Interviewer: The target is DUF7241 domain-containing protein, with this sequence: MSDADTARRNGWTVGTRLASDEGRGETIIEITAIGEEHVLAKTISHAGRPAPYGESLWTFVCRDWREVPR

The starting nanobody, numbered sequentially along its chain, is: QVQLVESGGGSVQAGGSLRLSCAASGTTSSIRLVGWFRQAPGKEREGVAALIISYGRTYYADSVKGRFTVSLDNAKNTVYLQMNSLKPEDTALYYCAARTRKYSSNIGPEGFDYWGQGTQVTVSA

All structures and binding outcomes here are computed predictions, not laboratory measurements.

The first step makes the binder substitutions Ile52Ser, Ile107Met and Glu110Ser. What happens?

Designer: Computed binding goes down sharply, and the variant has no reliable pose. In the starting design, our incumbent, Ile52 in CDR2 rests against the target's Thr59 and Cys62. Ile107 in CDR3 packs against target Leu57, and their backbones share a hydrogen bond. Glu110 has no consistent contact. Serine at 52 may supply too little nonpolar surface, but the three effects cannot be separated.

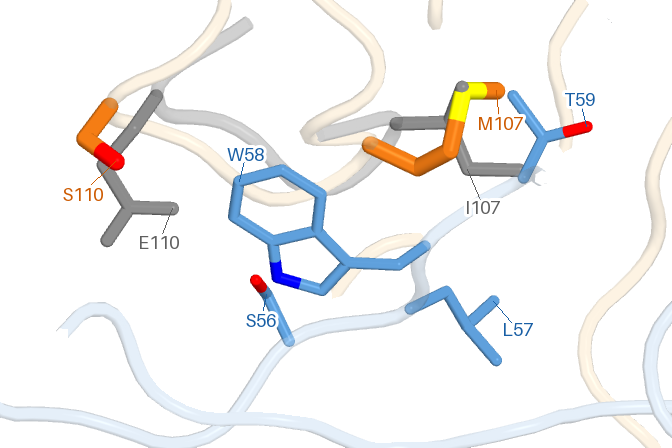
Ile107Met and Glu110Ser near target Ser56, Leu57, Trp58 and Thr59, with old side chains gray, new ones orange and target residues blue. Here and below, any dashes link polar atoms that lie close in one sampled model; some don't hold up in repeat predictions, and the text doesn't count them.

Interviewer: What about Tyr103Lys, Asn106Tyr and Gly108Ala, all in CDR3?

Designer: They are predicted to be strongly deleterious. The incumbent's Asn106 hydrogen-bonds to target Ser56 and lies against Trp58, whereas Tyr103 only grazes target Arg63, and Gly108 brushes Ser56 and Leu57. The variant cannot be placed with confidence. Tyrosine may be too long to reproduce asparagine's bond.

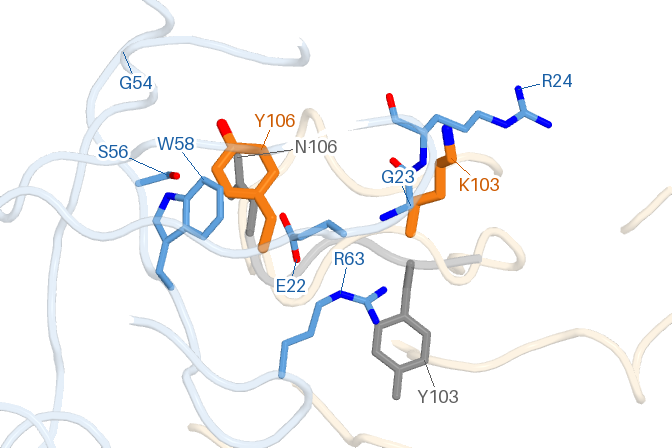
Tyr103Lys and Asn106Tyr, overlaid on the incumbent's pose, near target Glu22, Ser56, Trp58 and Arg63.

Interviewer: And Ser105Phe, Asn106Gly and Ile107Val?

Designer: The modelled interface deteriorates badly, leaving no dependable pose. Binder Ser105 hydrogen-bonds to target Glu22, packs against Trp58 and Thr59, and pairs its backbone with that of Thr59. Three consecutive contact residues change together: a ring replaces a small hydroxyl, 106 loses its side chain, and 107 shrinks. Any could matter.

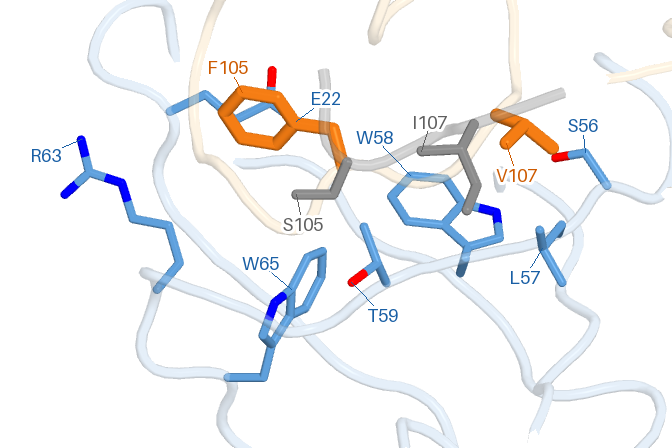
Ser105Phe and Ile107Val beside target Glu22, Leu57, Trp58 and Thr59.

Interviewer: How does Asn106Phe fare alone?

Designer: It is predicted to bind far worse, with no trustworthy pose. Phenylalanine might seem a natural partner for target Trp58, but it is bulkier than asparagine and cannot hydrogen-bond to Ser56. I infer that this position needs polarity, compactness or both.

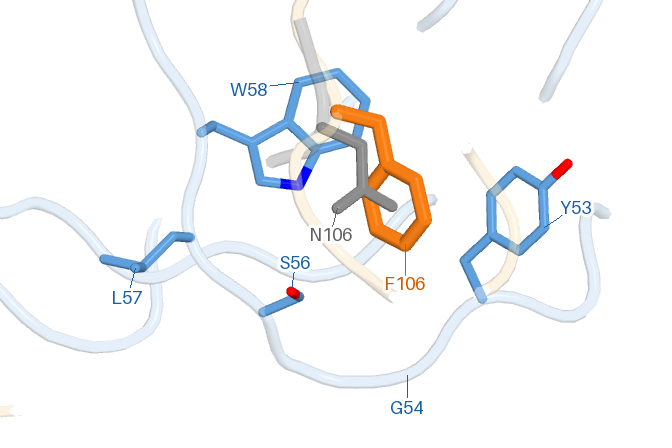
Asn106Phe near target Tyr53, Ser56, Leu57 and Trp58.

Interviewer: The next step combines Ile52Val, Tyr103Ser and Gly108Asn.

Designer: Computed binding falls steeply, and the pose becomes uncertain. Valine shortens the side chain facing target Thr59 and Cys62, while the other two positions made only glancing contacts. Glycine allows backbone angles that most residues resist, so loop shape might be involved, though the contacts cannot show that.

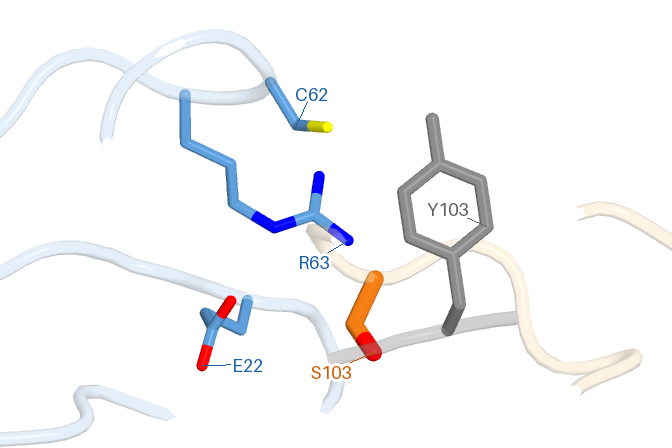
Tyr103Ser, superimposed on the incumbent's pose, with target Glu22, Cys62 and Arg63.

Interviewer: What do Ile52Asp, Arg57Pro and Ser104Met do?

Designer: The set is predicted to be highly deleterious, and no convincing complex emerges. Proline removes the salt bridge from binder Arg57 to target Asp3 and constrains the CDR2 backbone. Aspartate brings charge where isoleucine offered nonpolar packing. Both are plausible costs; Ser104 had only skimmed target Glu22.

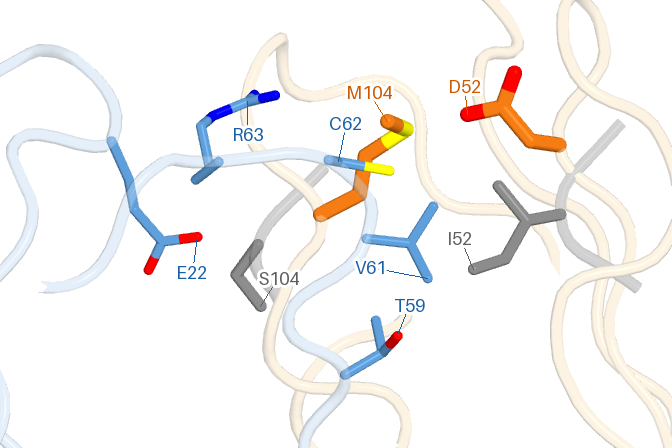
Ser104Met and Ile52Asp with target Glu22, Thr59, Val61 and Cys62.

Interviewer: And Ser105Trp by itself?

Designer: The modelled interface deteriorates severely, with no credible pose. The binder's serine sits close against target Glu22, Trp58 and Thr59. A large ring probably cannot fit there without pulling apart the backbone pairing with Thr59, which would also fit the earlier result involving phenylalanine at 105.

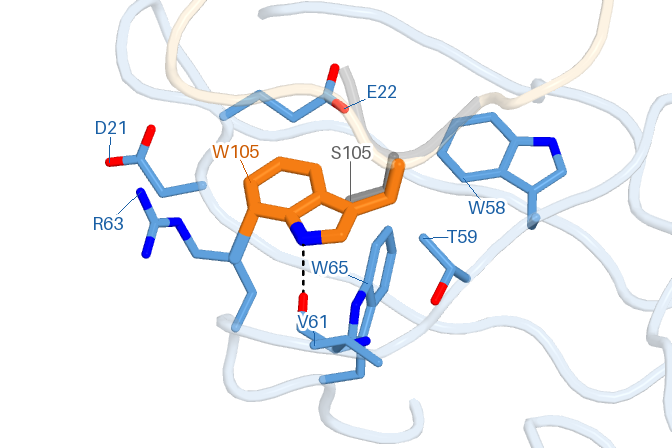
Ser105Trp among target Glu22, Trp58, Thr59 and Trp65.

Interviewer: Suppose the substitutions are Tyr55Ala, Ser104Asp and Gly108Ala.

Designer: That variant is predicted to bind much worse, and its placement is unreliable. Alanine removes the CDR2 ring that covers target Val61 and Cys62. Aspartate at binder 104 could also be repelled by target Glu22, and Gly108 again loses its flexibility. Their individual shares are unknown.

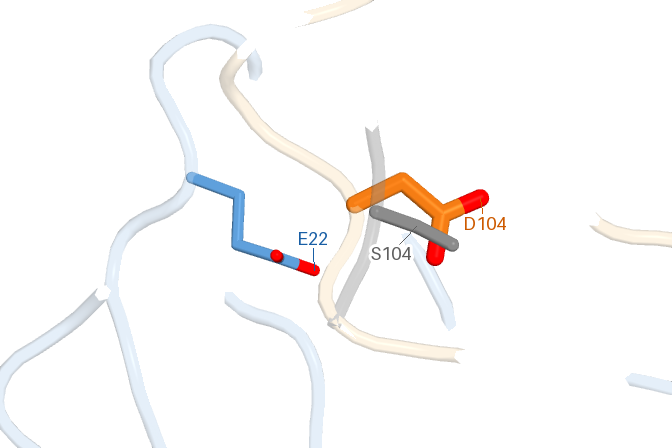
Ser104Asp beside target Glu22.

Interviewer: What comes of Tyr59His, Tyr103Pro and Gly108Tyr?

Designer: Computed binding drops a long way, without a settled pose. Binder Tyr59, in CDR2, both hydrogen-bonds to and packs against target Asp3 and Thr59. Histidine may be too short to do the same, while proline and a bulky replacement for glycine could each distort CDR3.

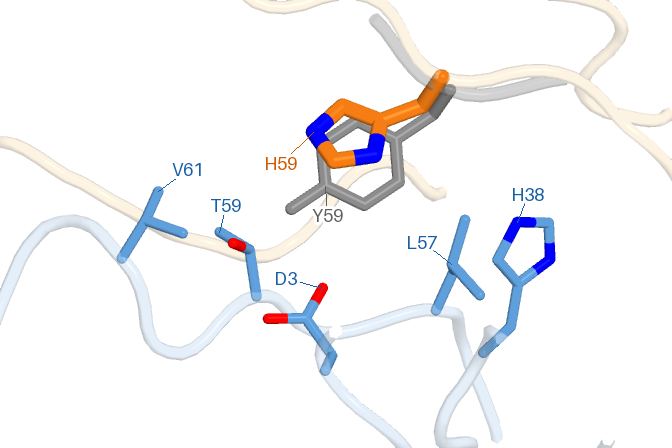
Tyr59His, laid onto the incumbent's pose, near target Asp3, His38 and Thr59.

Interviewer: And Tyr103Leu, Asn106Ala and Ile107Thr?

Designer: Together they are predicted to be strongly deleterious, and the binder finds no clear position. Alanine cannot keep the side-chain bond to target Ser56, and threonine offers Leu57 a smaller, more polar partner. Those losses seem likelier causes than altering the faint contact with target Arg63, but none is isolated.

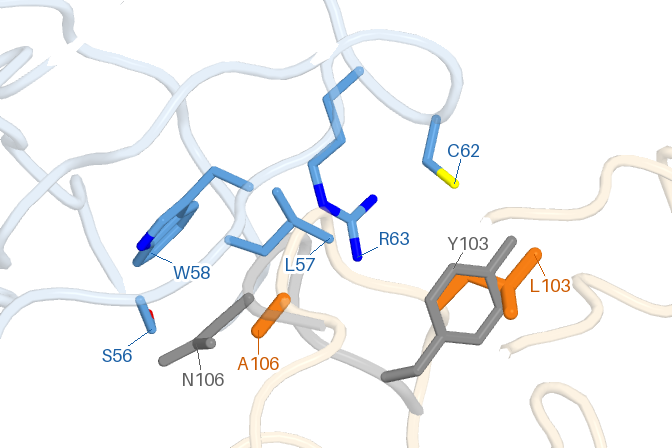
Tyr103Leu and Asn106Ala, overlaid on the incumbent's pose, with target Ser56, Trp58 and Arg63.

Interviewer: This step makes Arg101Asn, Ser104Gln and Ile107Leu in CDR3.

Designer: The modelled interface improves, and this becomes the incumbent. Leu107 keeps the backbone bond and packing with target Leu57 and now also reaches Thr59. Gln104 lightly touches target Glu22 and Thr59, while neither residue at 101 makes a consistent contact. Leucine branches farther from the backbone than isoleucine, which may suit this surface, but the credit belongs to the trio.

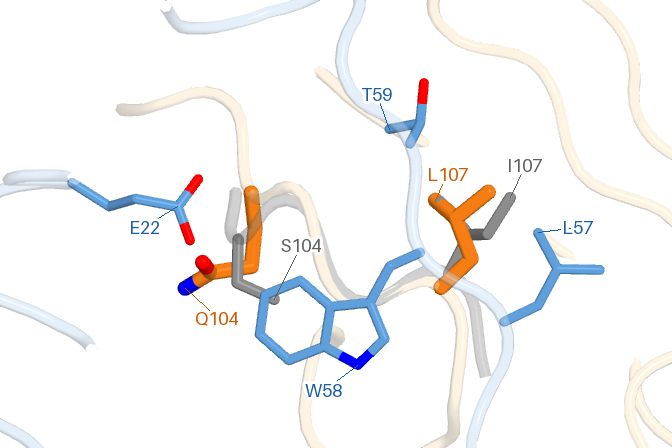
Ile107Leu and Ser104Gln against target Glu22, Leu57, Trp58 and Thr59.

Interviewer: What does Ile52Leu do on that background?

Designer: It is predicted to be beneficial, so it is carried forward. Isoleucine packed against target Thr59 and Cys62, whereas leucine only brushes those two and Val61. Binder Tyr59 also loses packing it had by now made with target Leu57. The gain belongs to this substitution, but the contacts do not explain it.

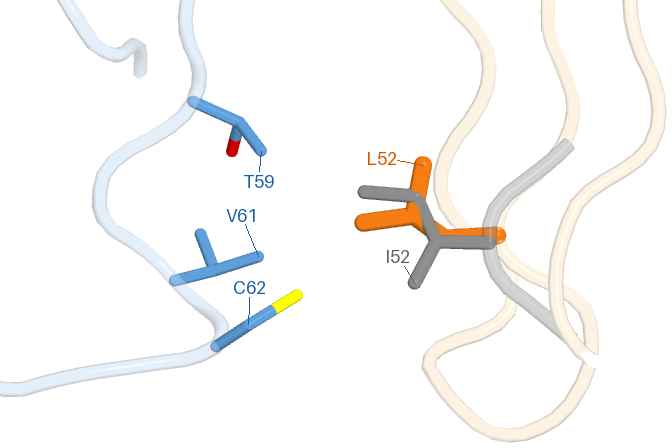
Ile52Leu near target Thr59, Val61 and Cys62.

Interviewer: How about Arg57Phe, Tyr59Phe and Asn106Leu?

Designer: Computed binding goes down heavily, and no reliable pose remains. In the incumbent, Arg57 hydrogen-bonds to the backbone of target Met1 and packs against Val61. Binder Tyr59 bonds to target Asp3 and Thr59, and Asn106 to Ser56. None of the replacement side chains can hydrogen-bond, which suggests that nonpolar bulk cannot stand in for these bonds collectively.

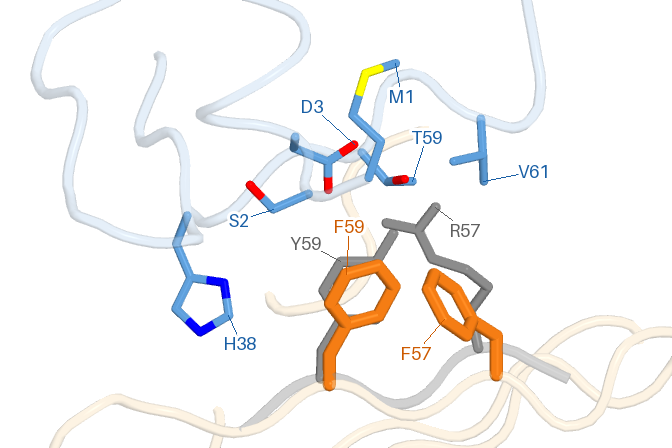
Arg57Phe and Tyr59Phe, superimposed on the incumbent's pose, near target Met1, Asp3, Thr59 and Val61.

Interviewer: Then come Leu33Ala in CDR1, with Arg99Gly and Asn106His in CDR3.

Designer: This design is predicted to bind better and takes over as the incumbent. His106 preserves the bond to target Ser56 and the packing against Trp58, and its backbone now bonds to Glu22. Histidine offers a flat ring while remaining polar and fairly compact.

Binder positions 33 and 99 have no consistent target contact before or after, yet the interface shifts. Binder Thr100 gains a hydrogen bond to target Arg24, Leu52 packs against Val61, and Tyr59 regains Leu57. Binder Tyr103 loses its packing with target Cys62 and its backbone bond to Arg63, and Ser105 loses one bond to Glu22. The smaller residues may let CDR3 settle differently, so histidine cannot take sole credit.

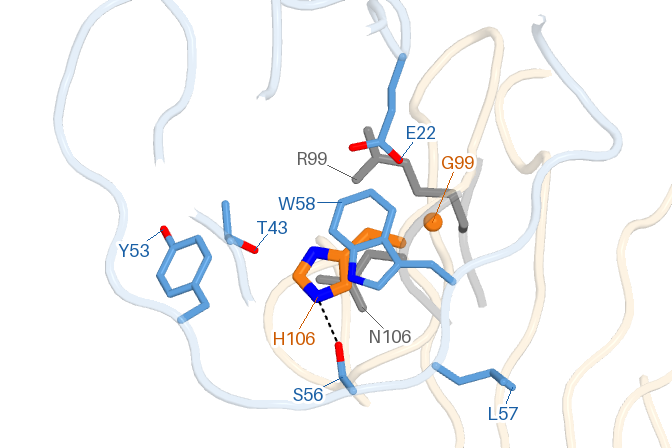
Asn106His and Arg99Gly with target Glu22, Tyr53, Ser56 and Trp58.

Interviewer: What follows from Tyr59Arg, Asn101Ala and Leu107Val?

Designer: The modelled interface deteriorates greatly, and the pose is no longer dependable. Binder Asn101 now packs against target Glu22 and Arg24 and hydrogen-bonds to Arg24, a bond alanine's side chain cannot make. Binder Tyr59 and Leu107 both cover target Leu57 and Thr59, so replacing the ring and shortening the leucine may weaken one patch from two sides.

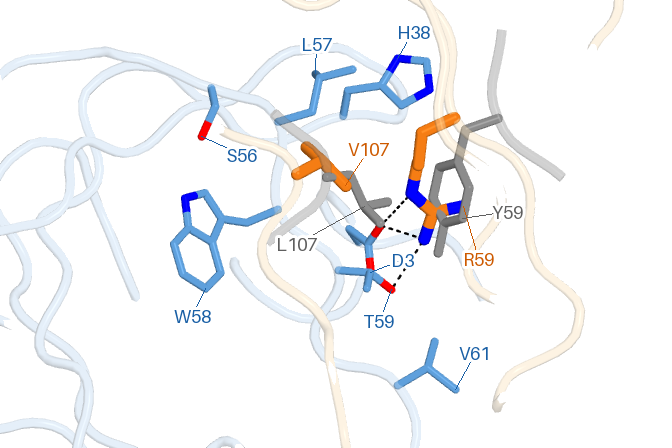
Tyr59Arg and Leu107Val near target Asp3, Leu57 and Thr59.

Interviewer: And Arg57Leu, Thr100Val and His106Arg?

Designer: A large deleterious effect is predicted, with no convincing pose. Binder Arg57 by now only skims target Met1, Ser2, Asp3 and Val61. Valine resembles threonine in shape but lacks the hydroxyl for bonding to target Arg24. Arginine at 106 is polar, yet perhaps too long and flexible to fit against target Ser56 and Trp58.

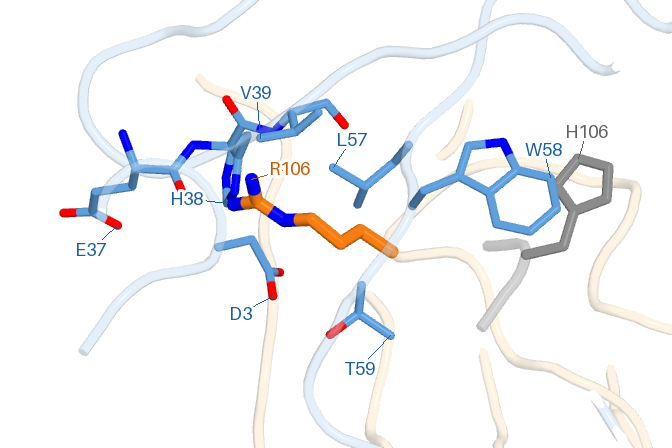
His106Arg, laid onto the incumbent's pose, with target Glu37, His38, Leu57 and Trp58.

Interviewer: What about Gln104Ile, His106Leu and Asp113Gln?

Designer: The variant is predicted to bind far worse and cannot be positioned reliably. Asp113 in CDR3 forms a salt bridge with target Arg24, which neutral glutamine cannot retain. Leucine gives up the side-chain bond to target Ser56. Gln104 had only light contacts with target Glu22, Thr59 and Cys62, so I suspect the other two, without proof.

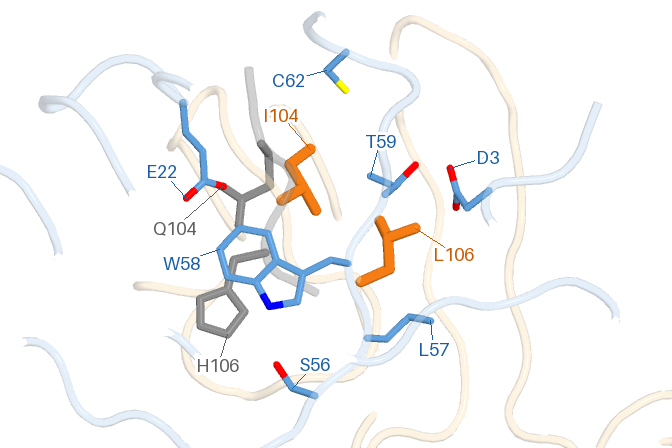
His106Leu and Gln104Ile, overlaid on the incumbent's pose, near target Glu22, Ser56, Trp58 and Thr59.

Interviewer: And Asn101Val, Lys102Leu and Tyr103Arg?

Designer: Computed binding goes down sharply, with no trustworthy pose. Binder Lys102 and Tyr103 both hydrogen-bond backbone to backbone with target Glu22, and Tyr103 packs against Glu22 and Arg63. New side chains could disturb that alignment. Valine also forfeits Asn101's bond to target Arg24, and the new arginine may be repelled by Arg63.

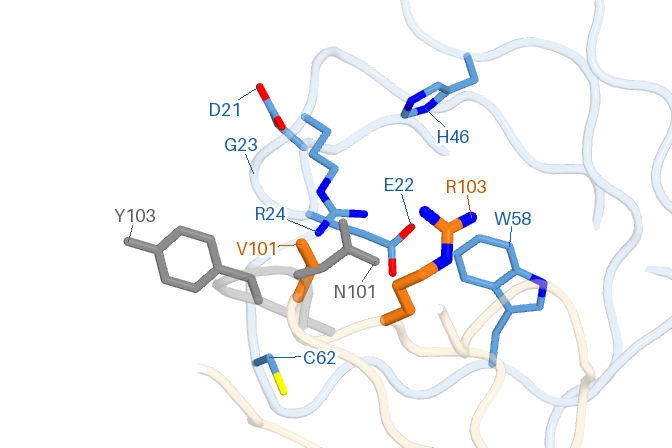
Tyr103Arg and Asn101Val, superimposed on the incumbent's pose, near target Asp21, Glu22 and Arg24.

Interviewer: Which design is best overall?

Designer: The incumbent, carrying Leu33Ala, Ile52Leu, Arg99Gly, Arg101Asn, Ser104Gln, Asn106His and Ile107Leu. It is predicted to bind far better than the start, with a confidently modelled interface. Its sequence is: QVQLVESGGGSVQAGGSLRLSCAASGTTSSIRAVGWFRQAPGKEREGVAALLISYGRTYYADSVKGRFTVSLDNAKNTVYLQMNSLKPEDTALYYCAAGTNKYQSHLGPEGFDYWGQGTQVTVSA

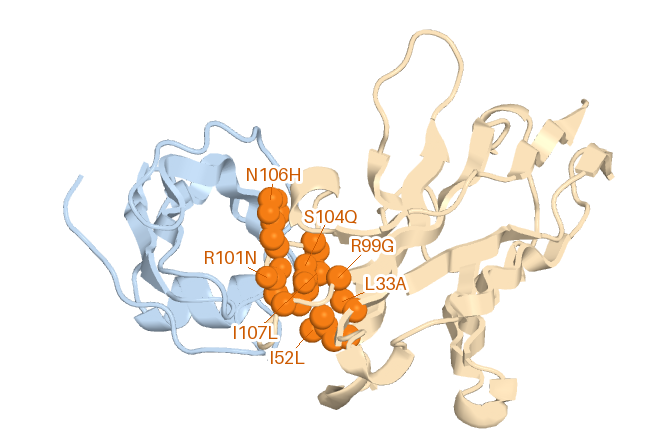
The whole final complex, with the target pale blue, the binder pale orange and side chains that differ from the start as orange spheres.

Interviewer: So what does this target want from a binder?

Designer: The predictions favor a CDR3 whose backbone pairs with target Glu22, Leu57 and Thr59. Along it, they favor a small residue at binder 105, a compact polar one at 106 that bonds to target Ser56 while lying against Trp58, and leucine at 107 over target Leu57 and Thr59. Target Arg24 is met by hydrogen bonds from binder Thr100 and Asn101 and a salt bridge from Asp113.

In CDR2, the favored arrangement has Leu52 and Tyr55 covering target Val61, with Tyr55 also reaching Cys62, and Tyr59 bonding to target Asp3 and Thr59. From the framework, binder Lys65 pairs with target Glu37, and the Tyr60 backbone bonds to His38, though neither binder position is varied.

The clearest things to avoid are tryptophan at binder 105 and phenylalanine at 106, each predicted to be strongly deleterious alone. Stripping hydrogen-bonding groups, shrinking nonpolar contacts and replacing Gly108 also look unfavorable, but that evidence comes only from combined substitutions.